# Tuning a Minibinder Against Cas2

One glutamate stood out at this site, a negative charge on a strand beside leucine and valine side chains. It belonged to our target, the CRISPR-associated endoribonuclease Cas2 from Pseudomonadota. Nothing here was measured: every structure and every outcome was computed.

The target sequence: MAKHLFLVAYDIADSKRLRRMLKLVKSYACGGQKSVFECWLNQSEREHLLAESKRILVPATDRLLLIGLDPRQRPILLGRAQPVINPWFYYQG

The starting minibinder, 88 residues long: MKKLFKMVYAHLRRKYGSSVKAVARLVDGEVALFIRYKDENGEVEEVYAPISRLKEVIREFAAVIREVNGEGSLSEEELERLLAAVSQ

The predicted pose of the binder on its target:
Amino acid sequence: MAKHLFLVAYDIADSKRLRRMLKLVKSYACGGQKSVFECWLNQSEREHLLAESKRILVPATDRLLLIGLDPRQRPILLGRAQPVINPWFYYQG
Amino acid sequence: MKKLFKMVYAHLRRKYGSSVKAVARLVDGEVALFIRYKDENGEVEEVYAPISRLKEVIREFAAVIREVNGEGSLSEEELERLLAAVSQ
């Protein structure tokens, strides 16, 4: 399964949840710091990361963003093509 | 979204240096906020695209651009063009 480079960034209000999120993200991370990490993920790993993130995040106070950095994948299509412009998305808790 | 955008911007700035800029673009009647940078192969990439047609949000995009790129990086004329483009 092909892996793609993603940037995972989060802003978590509680120190216990922050440590849980760091532990989760660090299992995939190849670089980063200060709640921003580069992760090589295939589709199933991305889905798992997001599912586990949802279990940690409190939507009222916490936020997470996942975006693709792969040079071969364009994040935005200009003009009218798709409401979902790319598979990368902004998650706000 | 301003905090997360600035965190991502700072990360990419450390990785790709001075080529990293915040850019606002009109996309199908809405304004998107991107981070543009030149990758390791010299190719221009654009990532992280919150998007809105709401003027308050677009003014927030402009404020972010001025903060991270510099105060003169987005003129009032450019901002007014973006705001007018979403006015319907």
């Amino acid at each position: 399964m092909a892996k793609h480079l993603f940037l995972v960034a989060y802003d978590i209000a509680d120190s216990k949840r922050l440590r849980r999120m760091l532990k989760l993200v660090k299992s995939y991370a190849c670089g980063g710091q200060k709640s921003v990490f580069e992760c090589w993920l295939n589709q199933s790993e991305r889905e798992h990361l997001l599912a586990e993130s949802k279990r940690i995040l409190v939507p009222a106070t916490d936020r997470l963003l996942l975006i693709g950095l792969d040079p071969r994948q364009r994040p935005i299509l200009l003009g009218r093509a798709q409401p979902v412009i790319n598979p990368w998305f902004y998650y706000q808790g | 979204m301003k905090k997360l955008f600035k965190m991502v911007y700072a990360h990419l700035r450390r990785k790709y240096g001075s080529s990293v800029k915040a850019v606002a673009r009109l996309v199908d009647g809405e304004v998107a906020l991107f981070i543009r940078y030149k990758d390791e192969n010299g190719e221009v990439e654009e990532v992280y695209a919150p998007i809105s047609r709401l003027k308050e949000v677009i003014r927030e995009f402009a404020a972010v651009i001025r903060e991270v790129n510099g105060e003169g990086s987005l003129s009032e004329e450019e901002l007014e063009r973006l705001l007018a483009a979403v006015s319907q």

That glutamate was Glu38. The binder's first helix lay across it and the neighboring hydrophobic residues, while the binder's third strand touched the target's Ile67, Leu69 and Pro71. Each mutant was built on the best design so far, which we'll call the parent sequence.

## 1. Positions 8, 15 and 45

We began with valine 8 to lysine, lysine 15 to arginine and glutamate 45 to asparagine. The valine had packed on the target's Leu7, the lysine had formed a salt bridge with its Glu38, and the glutamate had rested on its Pro71.

Of the two, parent sequence and mutant, the parent was predicted to be by far the better binder. The mutant found no reliable placement. Burying a charge at position 8 may have been costly, though any of the three substitutions could have been responsible.

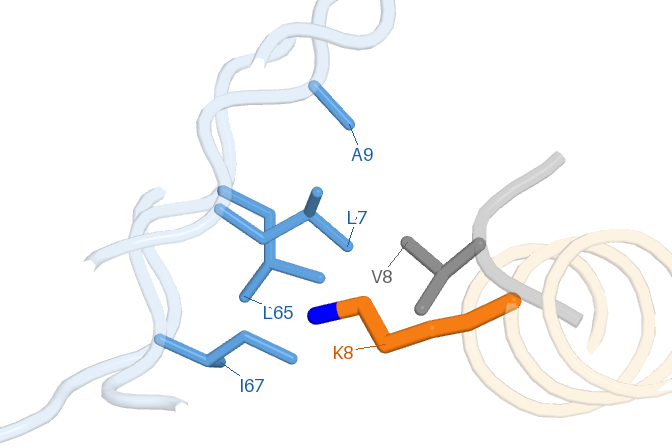
Valine 8 to lysine, laid onto the earlier pose near target Leu7, Ala9, Leu65 and Ile67, with the old side chain gray, the new one orange and the target blue. These views use one predicted model apiece and draw its polar contacts as dashes; some don't hold up in repeat predictions, and the text doesn't count them.

## 2. Positions 8 and 15

Next came valine 8 to methionine with lysine 15 to arginine, again at the contacts with the target's Leu7 and Glu38.

Modeling suggested that the binder lost much of its affinity, and its position became uncertain. Methionine is uncharged, so buried charge at position 8 could not explain both mutants. Side-chain shape, or the arginine they shared, might.

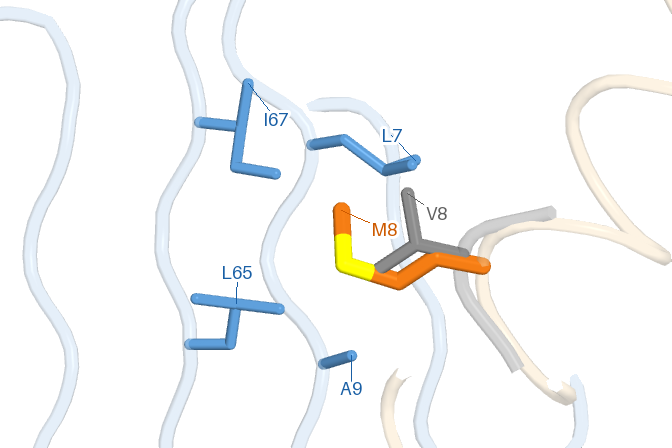
Valine 8 to methionine near target Leu7, Ala9, Leu65 and Ile67.

## 3. Positions 3, 11 and 12

This mutant combined lysine 3 to arginine, histidine 11 to isoleucine and leucine 12 to tyrosine. On the target, the lysine had paired with Asp11 and the leucine had touched Leu69. The histidine had packed on Leu7 and Val36 and hydrogen-bonded to Glu38.

Once these were introduced, the predicted interaction weakened sharply, leaving no dependable pose. Isoleucine cannot hydrogen-bond through its side chain, which offered one possible cause.

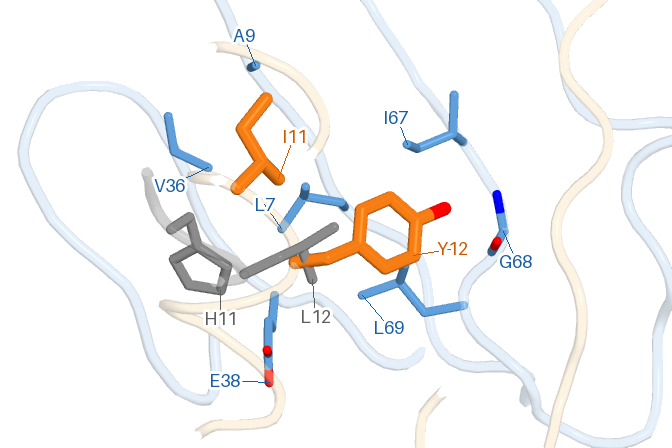
Histidine 11 to isoleucine and leucine 12 to tyrosine, laid onto the earlier pose near target Leu7, Val36, Glu38 and Leu69.

## 4. Position 1

Here we had a lone substitution, methionine 1 to tyrosine, at a terminus with no steady target contact.

When it entered the parent sequence, predicted binding declined. The tyrosine only grazed the target's Tyr91, on which the binder's Leu4 now also packed. These contacts did not explain the loss.

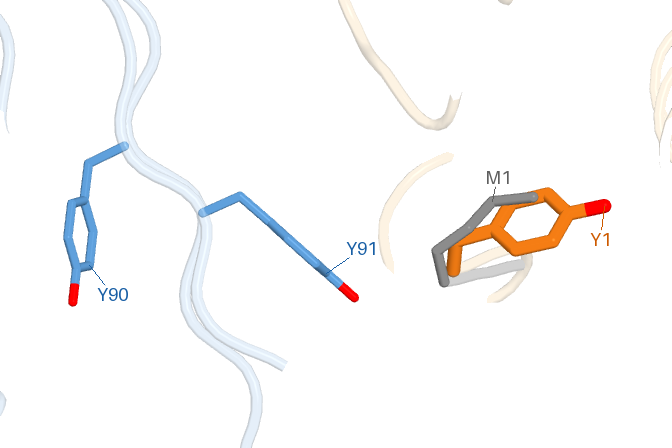
Methionine 1 to tyrosine near target Tyr90 and Tyr91.

## 5. Positions 8, 45 and 48

We then saw valine 8 to serine, glutamate 45 to glutamine and tyrosine 48 to phenylalanine. The old residues had touched the target's Leu7, Pro71 and, faintly, Ile67, respectively.

Afterward, the binder showed a large predicted loss in affinity and could not be placed with confidence. A small, polar serine may have left a hydrophobic patch poorly covered, although the strand substitutions were also suspects.

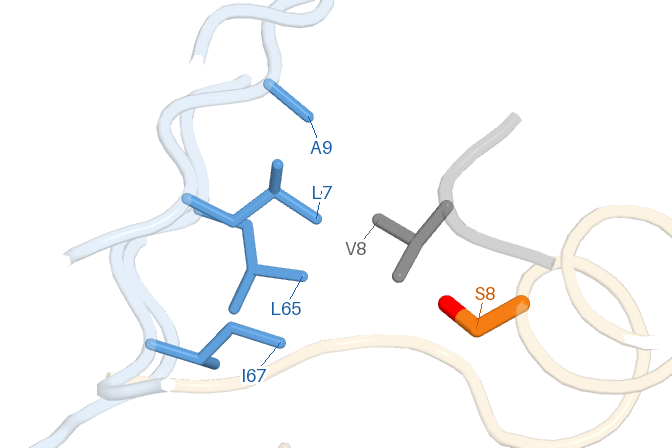
Valine 8 to serine, laid onto the earlier pose near target Leu7, Ala9, Leu65 and Ile67.

## 6. Positions 1 and 8

Methionine 1 to phenylalanine changed the free terminus, and valine 8 to tyrosine changed the contact with the target's Leu7.

Between this mutant and the parent sequence, the prediction heavily favored the parent. No trustworthy complex emerged. The ring at position 8 may have crowded the helix, though an aromatic at position 1 had already been costly alone.

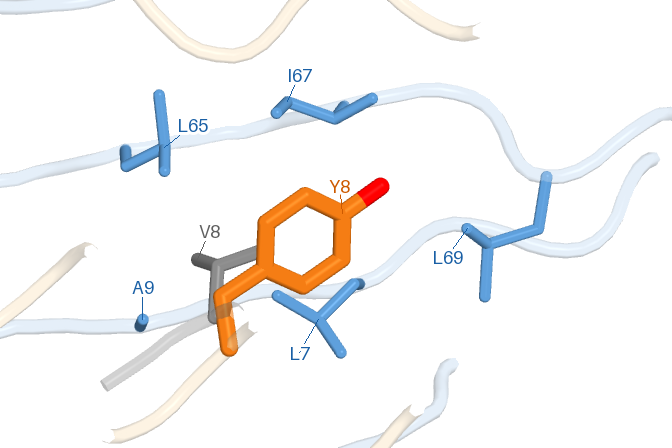
Valine 8 to tyrosine near target Leu7, Ala9, Leu65, Ile67 and Leu69.

## 7. Position 34

Phenylalanine 34 to histidine fell in the binder's second strand, where the phenylalanine had no lasting target contact.

Modeling suggested that the binder retained its affinity. The histidine made no lasting contact either, which probably explained the tolerance. The binder's Leu4 picked up the target's Tyr91, and its Val8 let go of the target's Leu7. We kept the parent sequence.

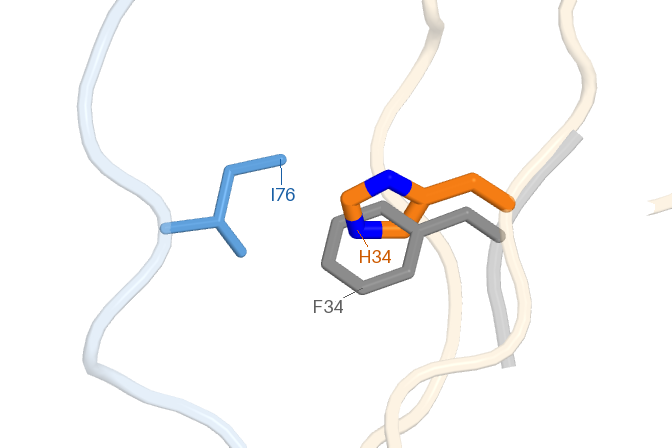
Phenylalanine 34 to histidine near target Ile76.

## 8. Positions 7, 15 and 39

Now came methionine 7 to phenylalanine, lysine 15 to glutamate and aspartate 39 to methionine. The methionine had packed on the target's Ser35 and Val36, the lysine had paired with its Glu38, and the aspartate had no steady partner there.

With these in place, the modeled interaction weakened greatly and the pose became unreliable. Facing the target's Glu38 with another negative charge was a plausible cause, though never tested alone.

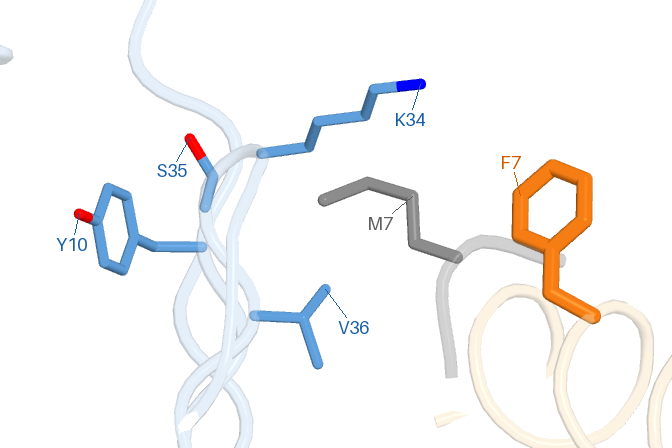
Methionine 7 to phenylalanine, laid onto the earlier pose near target Tyr10, Lys34, Ser35 and Val36.

## 9. Positions 8 and 45

Valine 8 to phenylalanine and glutamate 45 to tryptophan put rings where the binder had met the target's Leu7 and Pro71.

On their introduction, predicted binding declined steeply, without a credible pose. Smaller, larger and charged replacements for the binder's Val8 had now all fared badly. That hinted at a snug, nonpolar fit, but each had come with other substitutions.

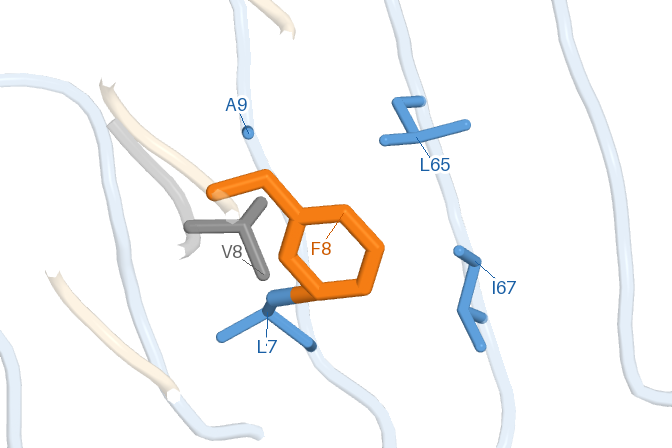
Valine 8 to phenylalanine near target Leu7, Ala9, Leu65 and Ile67.

## 10. Positions 12, 50 and 57

This mutant carried leucine 12 to phenylalanine, proline 50 to glycine and valine 57 to glutamate. Only the leucine had a steady target contact, with Leu69.

After these substitutions, the binder showed a predicted gain in affinity, and the mutant became the parent sequence. The pose shifted. The phenylalanine still packed on the target's Leu69, the glycine brushed its Pro75, and the glutamate, in the second helix, formed a salt bridge with its Arg80. The binder's Tyr48 also settled on that proline. Both charge pairing and fuller hydrophobic packing may have helped, but we could not divide the credit.

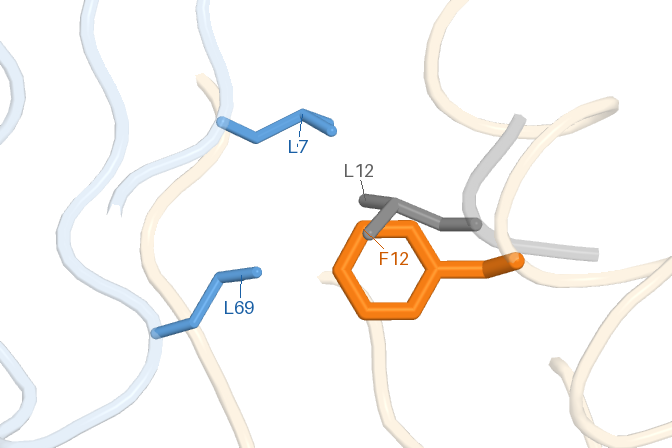
Leucine 12 to phenylalanine near target Leu7 and Leu69.

## 11. Position 51

Isoleucine 51 to asparagine altered a third-strand residue that packed on the target's Pro75.

Of mutant and parent sequence, neither was the better predicted binder, so the parent stayed. The asparagine lost that contact, while the binder's Met1 made a backbone hydrogen bond to the target's Tyr91 and its Leu4 packed there too. The isoleucine's packing was apparently dispensable, or compensated.

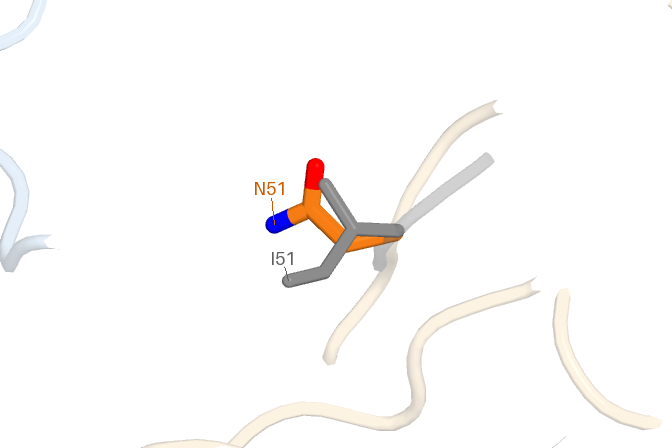
Isoleucine 51 to asparagine, with the old binder laid onto the new pose and no target residue close enough to draw.

## 12. Positions 51 and 56

Isoleucine 51 to asparagine returned, again at the target's Pro75, joined by glutamate 56 to alanine, a position without steady target contact.

Modeling suggested that affinity was retained, and neither substitution was carried forward. In a shifted pose, the asparagine grazed the target's Leu78 and the alanine stayed clear. The binder's Tyr48 gained that leucine, its Val47 lost the target's Ile67, and its Met1 and Leu4 again reached the target's Tyr91. These exchanges perhaps canceled out.

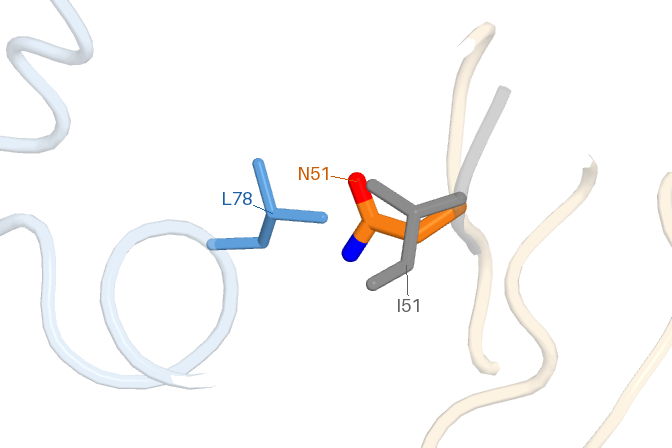
Isoleucine 51 to asparagine near target Leu78, with the old binder laid onto the new pose.

## 13. Positions 4 and 52

Next were leucine 4 to tyrosine and serine 52 to arginine. The leucine had nestled among the target's Ala9, Tyr10, Arg63, Leu64 and Leu65, while the serine had no consistent contact.

Once both were introduced, the computed interaction weakened severely, with no convincing placement. The leucine's niche may have been selective for its shape, though the added positive charge could also have hurt.

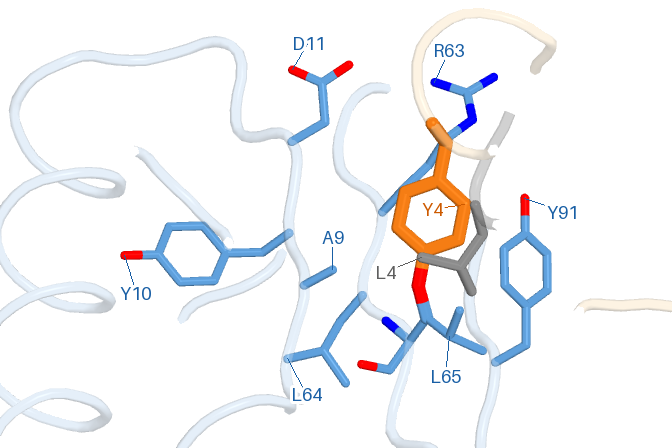
Leucine 4 to tyrosine near target Ala9, Tyr10, Asp11, Arg63, Leu64, Leu65 and Tyr91.

## 14. Position 54

Leucine 54 to serine changed a binder loop residue with no steady hold on the target.

When it was introduced, predicted binding held steady, and the parent sequence remained. The pose moved and the binder's Leu4 reached the target's Tyr91, but the serine stayed out of the interface, probably why it mattered little.

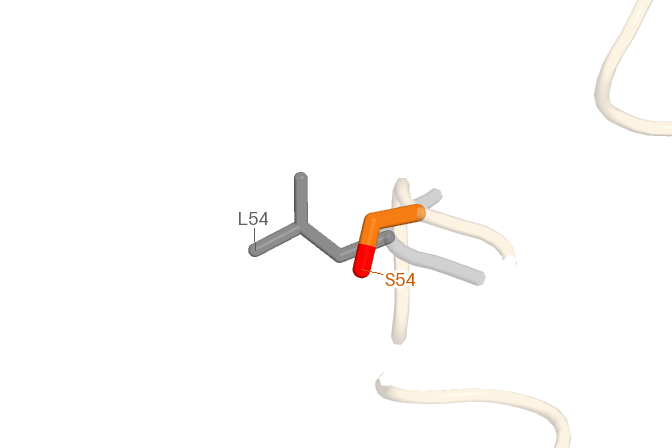
Leucine 54 to serine, with the old binder laid onto the new pose and no target residue close enough to draw.

## 15. Position 20

Valine 20 to alanine likewise changed a binder loop residue with no steady hold on the target.

After it, the binder showed a predicted gain in affinity, giving us a new parent sequence. The alanine made no contact itself, but the binder's Phe12 now packed on the target's Leu7, and its Tyr37 hydrogen-bonded to the target's Arg72. The smaller side chain may have let helix and sheet settle differently.

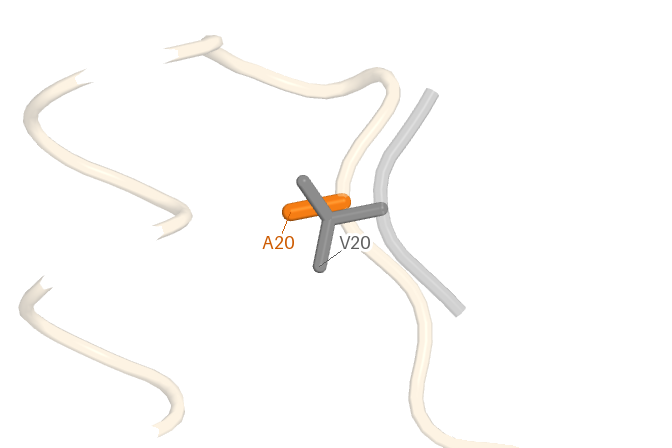
Valine 20 to alanine, with no target residue close enough to draw.

## 16. Positions 48 and 51

Tyrosine 48 to tryptophan came with isoleucine 51 to asparagine. Both old residues had packed on the target's Pro75, and the tyrosine also on its Arg74.

Of the two designs, the mutant was the better predicted binder, and both substitutions were carried forward. The tryptophan spanned the target's Gln73, Arg74 and Pro75, while the asparagine only skimmed its Arg74, Pro75 and Arg80. The binder's Glu57 lost its packing against that last arginine. Since the asparagine had been neutral in an earlier parent, the broader ring was the likelier contributor, though it was not tested alone.

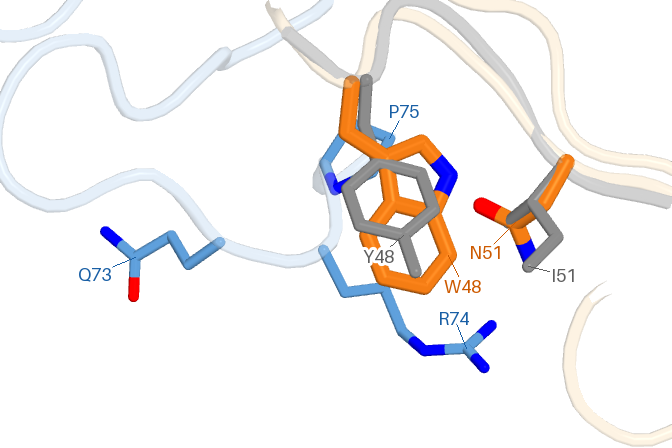
Tyrosine 48 to tryptophan and isoleucine 51 to asparagine near target Gln73, Arg74 and Pro75.

## 17. Positions 4, 30 and 37

Here we had leucine 4 to asparagine, glutamate 30 to aspartate and tyrosine 37 to isoleucine. On the target, the leucine had packed on Ala9, Tyr10 and Leu65, the glutamate had paired with Arg74, and the tyrosine had hydrogen-bonded to Arg72.

Modeling suggested a major loss of affinity, with the pose left in doubt. Any of the three could have mattered: a polar group in the leucine's niche, a shorter acid, or a missing hydroxyl.

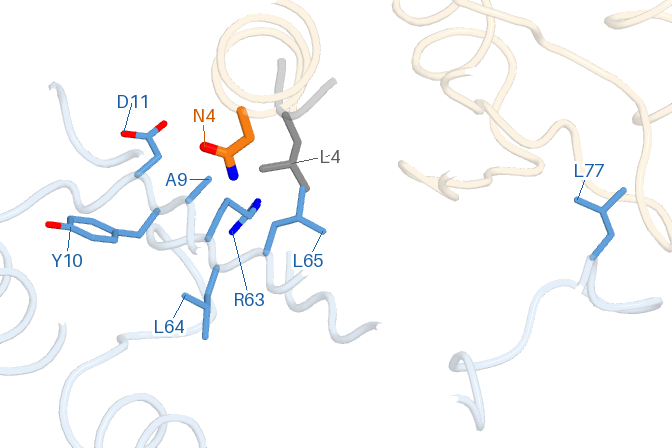
Leucine 4 to asparagine near target Ala9, Tyr10, Asp11, Arg63, Leu64, Leu65 and Leu77.

## 18. Position 45

Glutamate 45 to valine replaced a third-strand residue that by now formed a salt bridge with the target's Arg72.

Once it was introduced, the predicted interaction weakened dramatically. The valine packed on the target's Pro71 but could not pair with the arginine. Because this substitution stood alone, it argued that the acid mattered. Earlier mutants lacking it had also fared badly, albeit with other changes and before this salt bridge appeared.

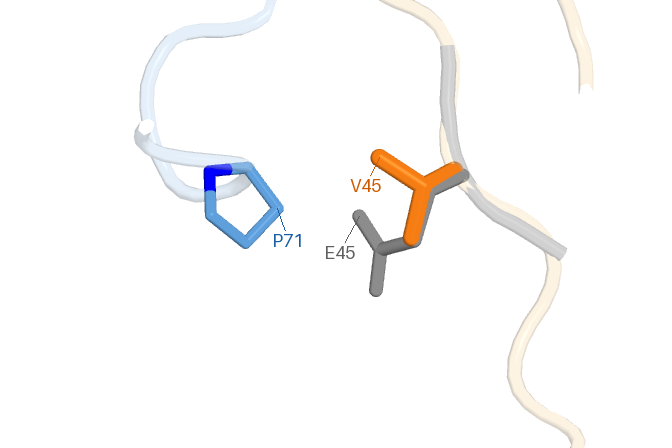
Glutamate 45 to valine near target Pro71, with the old binder laid onto the new pose.

## 19. Positions 22 and 48

Alanine 22 to glutamate changed a first-strand residue with no steady target contact, and tryptophan 48 to tyrosine changed the ring covering the target's Gln73, Arg74 and Pro75.

With both in the parent sequence, predicted binding declined sharply. The glutamate stayed off the target. The tyrosine kept the target's Arg74 and Pro75 but traded its Gln73 for Phe89, and the binder's Glu46 and Val47 lost their backbone hydrogen bond and packing, respectively, with the target's Arg72. Tryptophan may have held the strand against this loop better, though the new glutamate could have disturbed the fold.

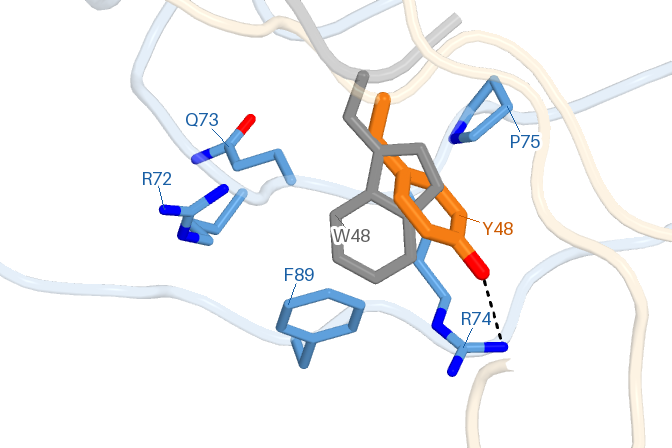
Tryptophan 48 to tyrosine near target Arg72, Gln73, Arg74, Pro75 and Phe89.

## What this target wanted

The best design was mutant 16, predicted to bind far better than the start, with a confidently modeled interface. It carried Phe12, Ala20, Trp48, Gly50, Asn51 and Glu57.

Its sequence: MKKLFKMVYAHFRRKYGSSAKAVARLVDGEVALFIRYKDENGEVEEVWAGNSRLKEEIREFAAVIREVNGEGSLSEEELERLLAAVSQ

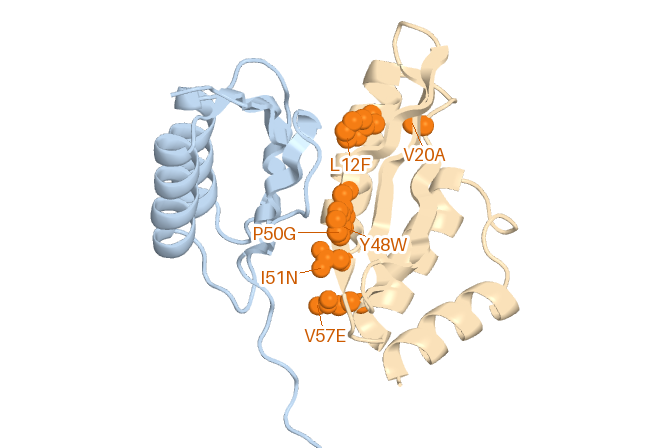
The final complex, with the target pale blue, the binder pale orange and side chains that differ from the start as orange spheres.

The predictions favored a close-fitting, largely hydrophobic first helix. The binder's Leu4, Phe5, Val8 and Phe12 covered the target's Leu7, Ala9, Tyr10, Leu65, Ile67 and Leu69, and its Met7 lay on the target's Ser35 and Val36. Alongside, the target's Glu38 took a hydrogen bond from the binder's His11 and a salt bridge from its Lys15, while the target's Asp11 paired with the binder's Lys3. Most of these side chains were never varied alone.

Against the target's arginine-rich loop, the predictions favored acids and a broad ring: the binder's Glu45, Glu30 and Glu57 facing the target's Arg72, Arg74 and Arg80, respectively, and its Trp48 across the target's Gln73 to Pro75. The binder's Tyr37, Glu46 backbone and Val47 further held the target's Arg72. Away from the interface, alanine was preferred to valine at binder position 20.

The clearest things to avoid were valine in place of the binder's Glu45 and tyrosine at position 1. With less certainty, the predictions also discouraged replacing the binder's Leu4 or Val8, or disturbing the partners of the target's Glu38.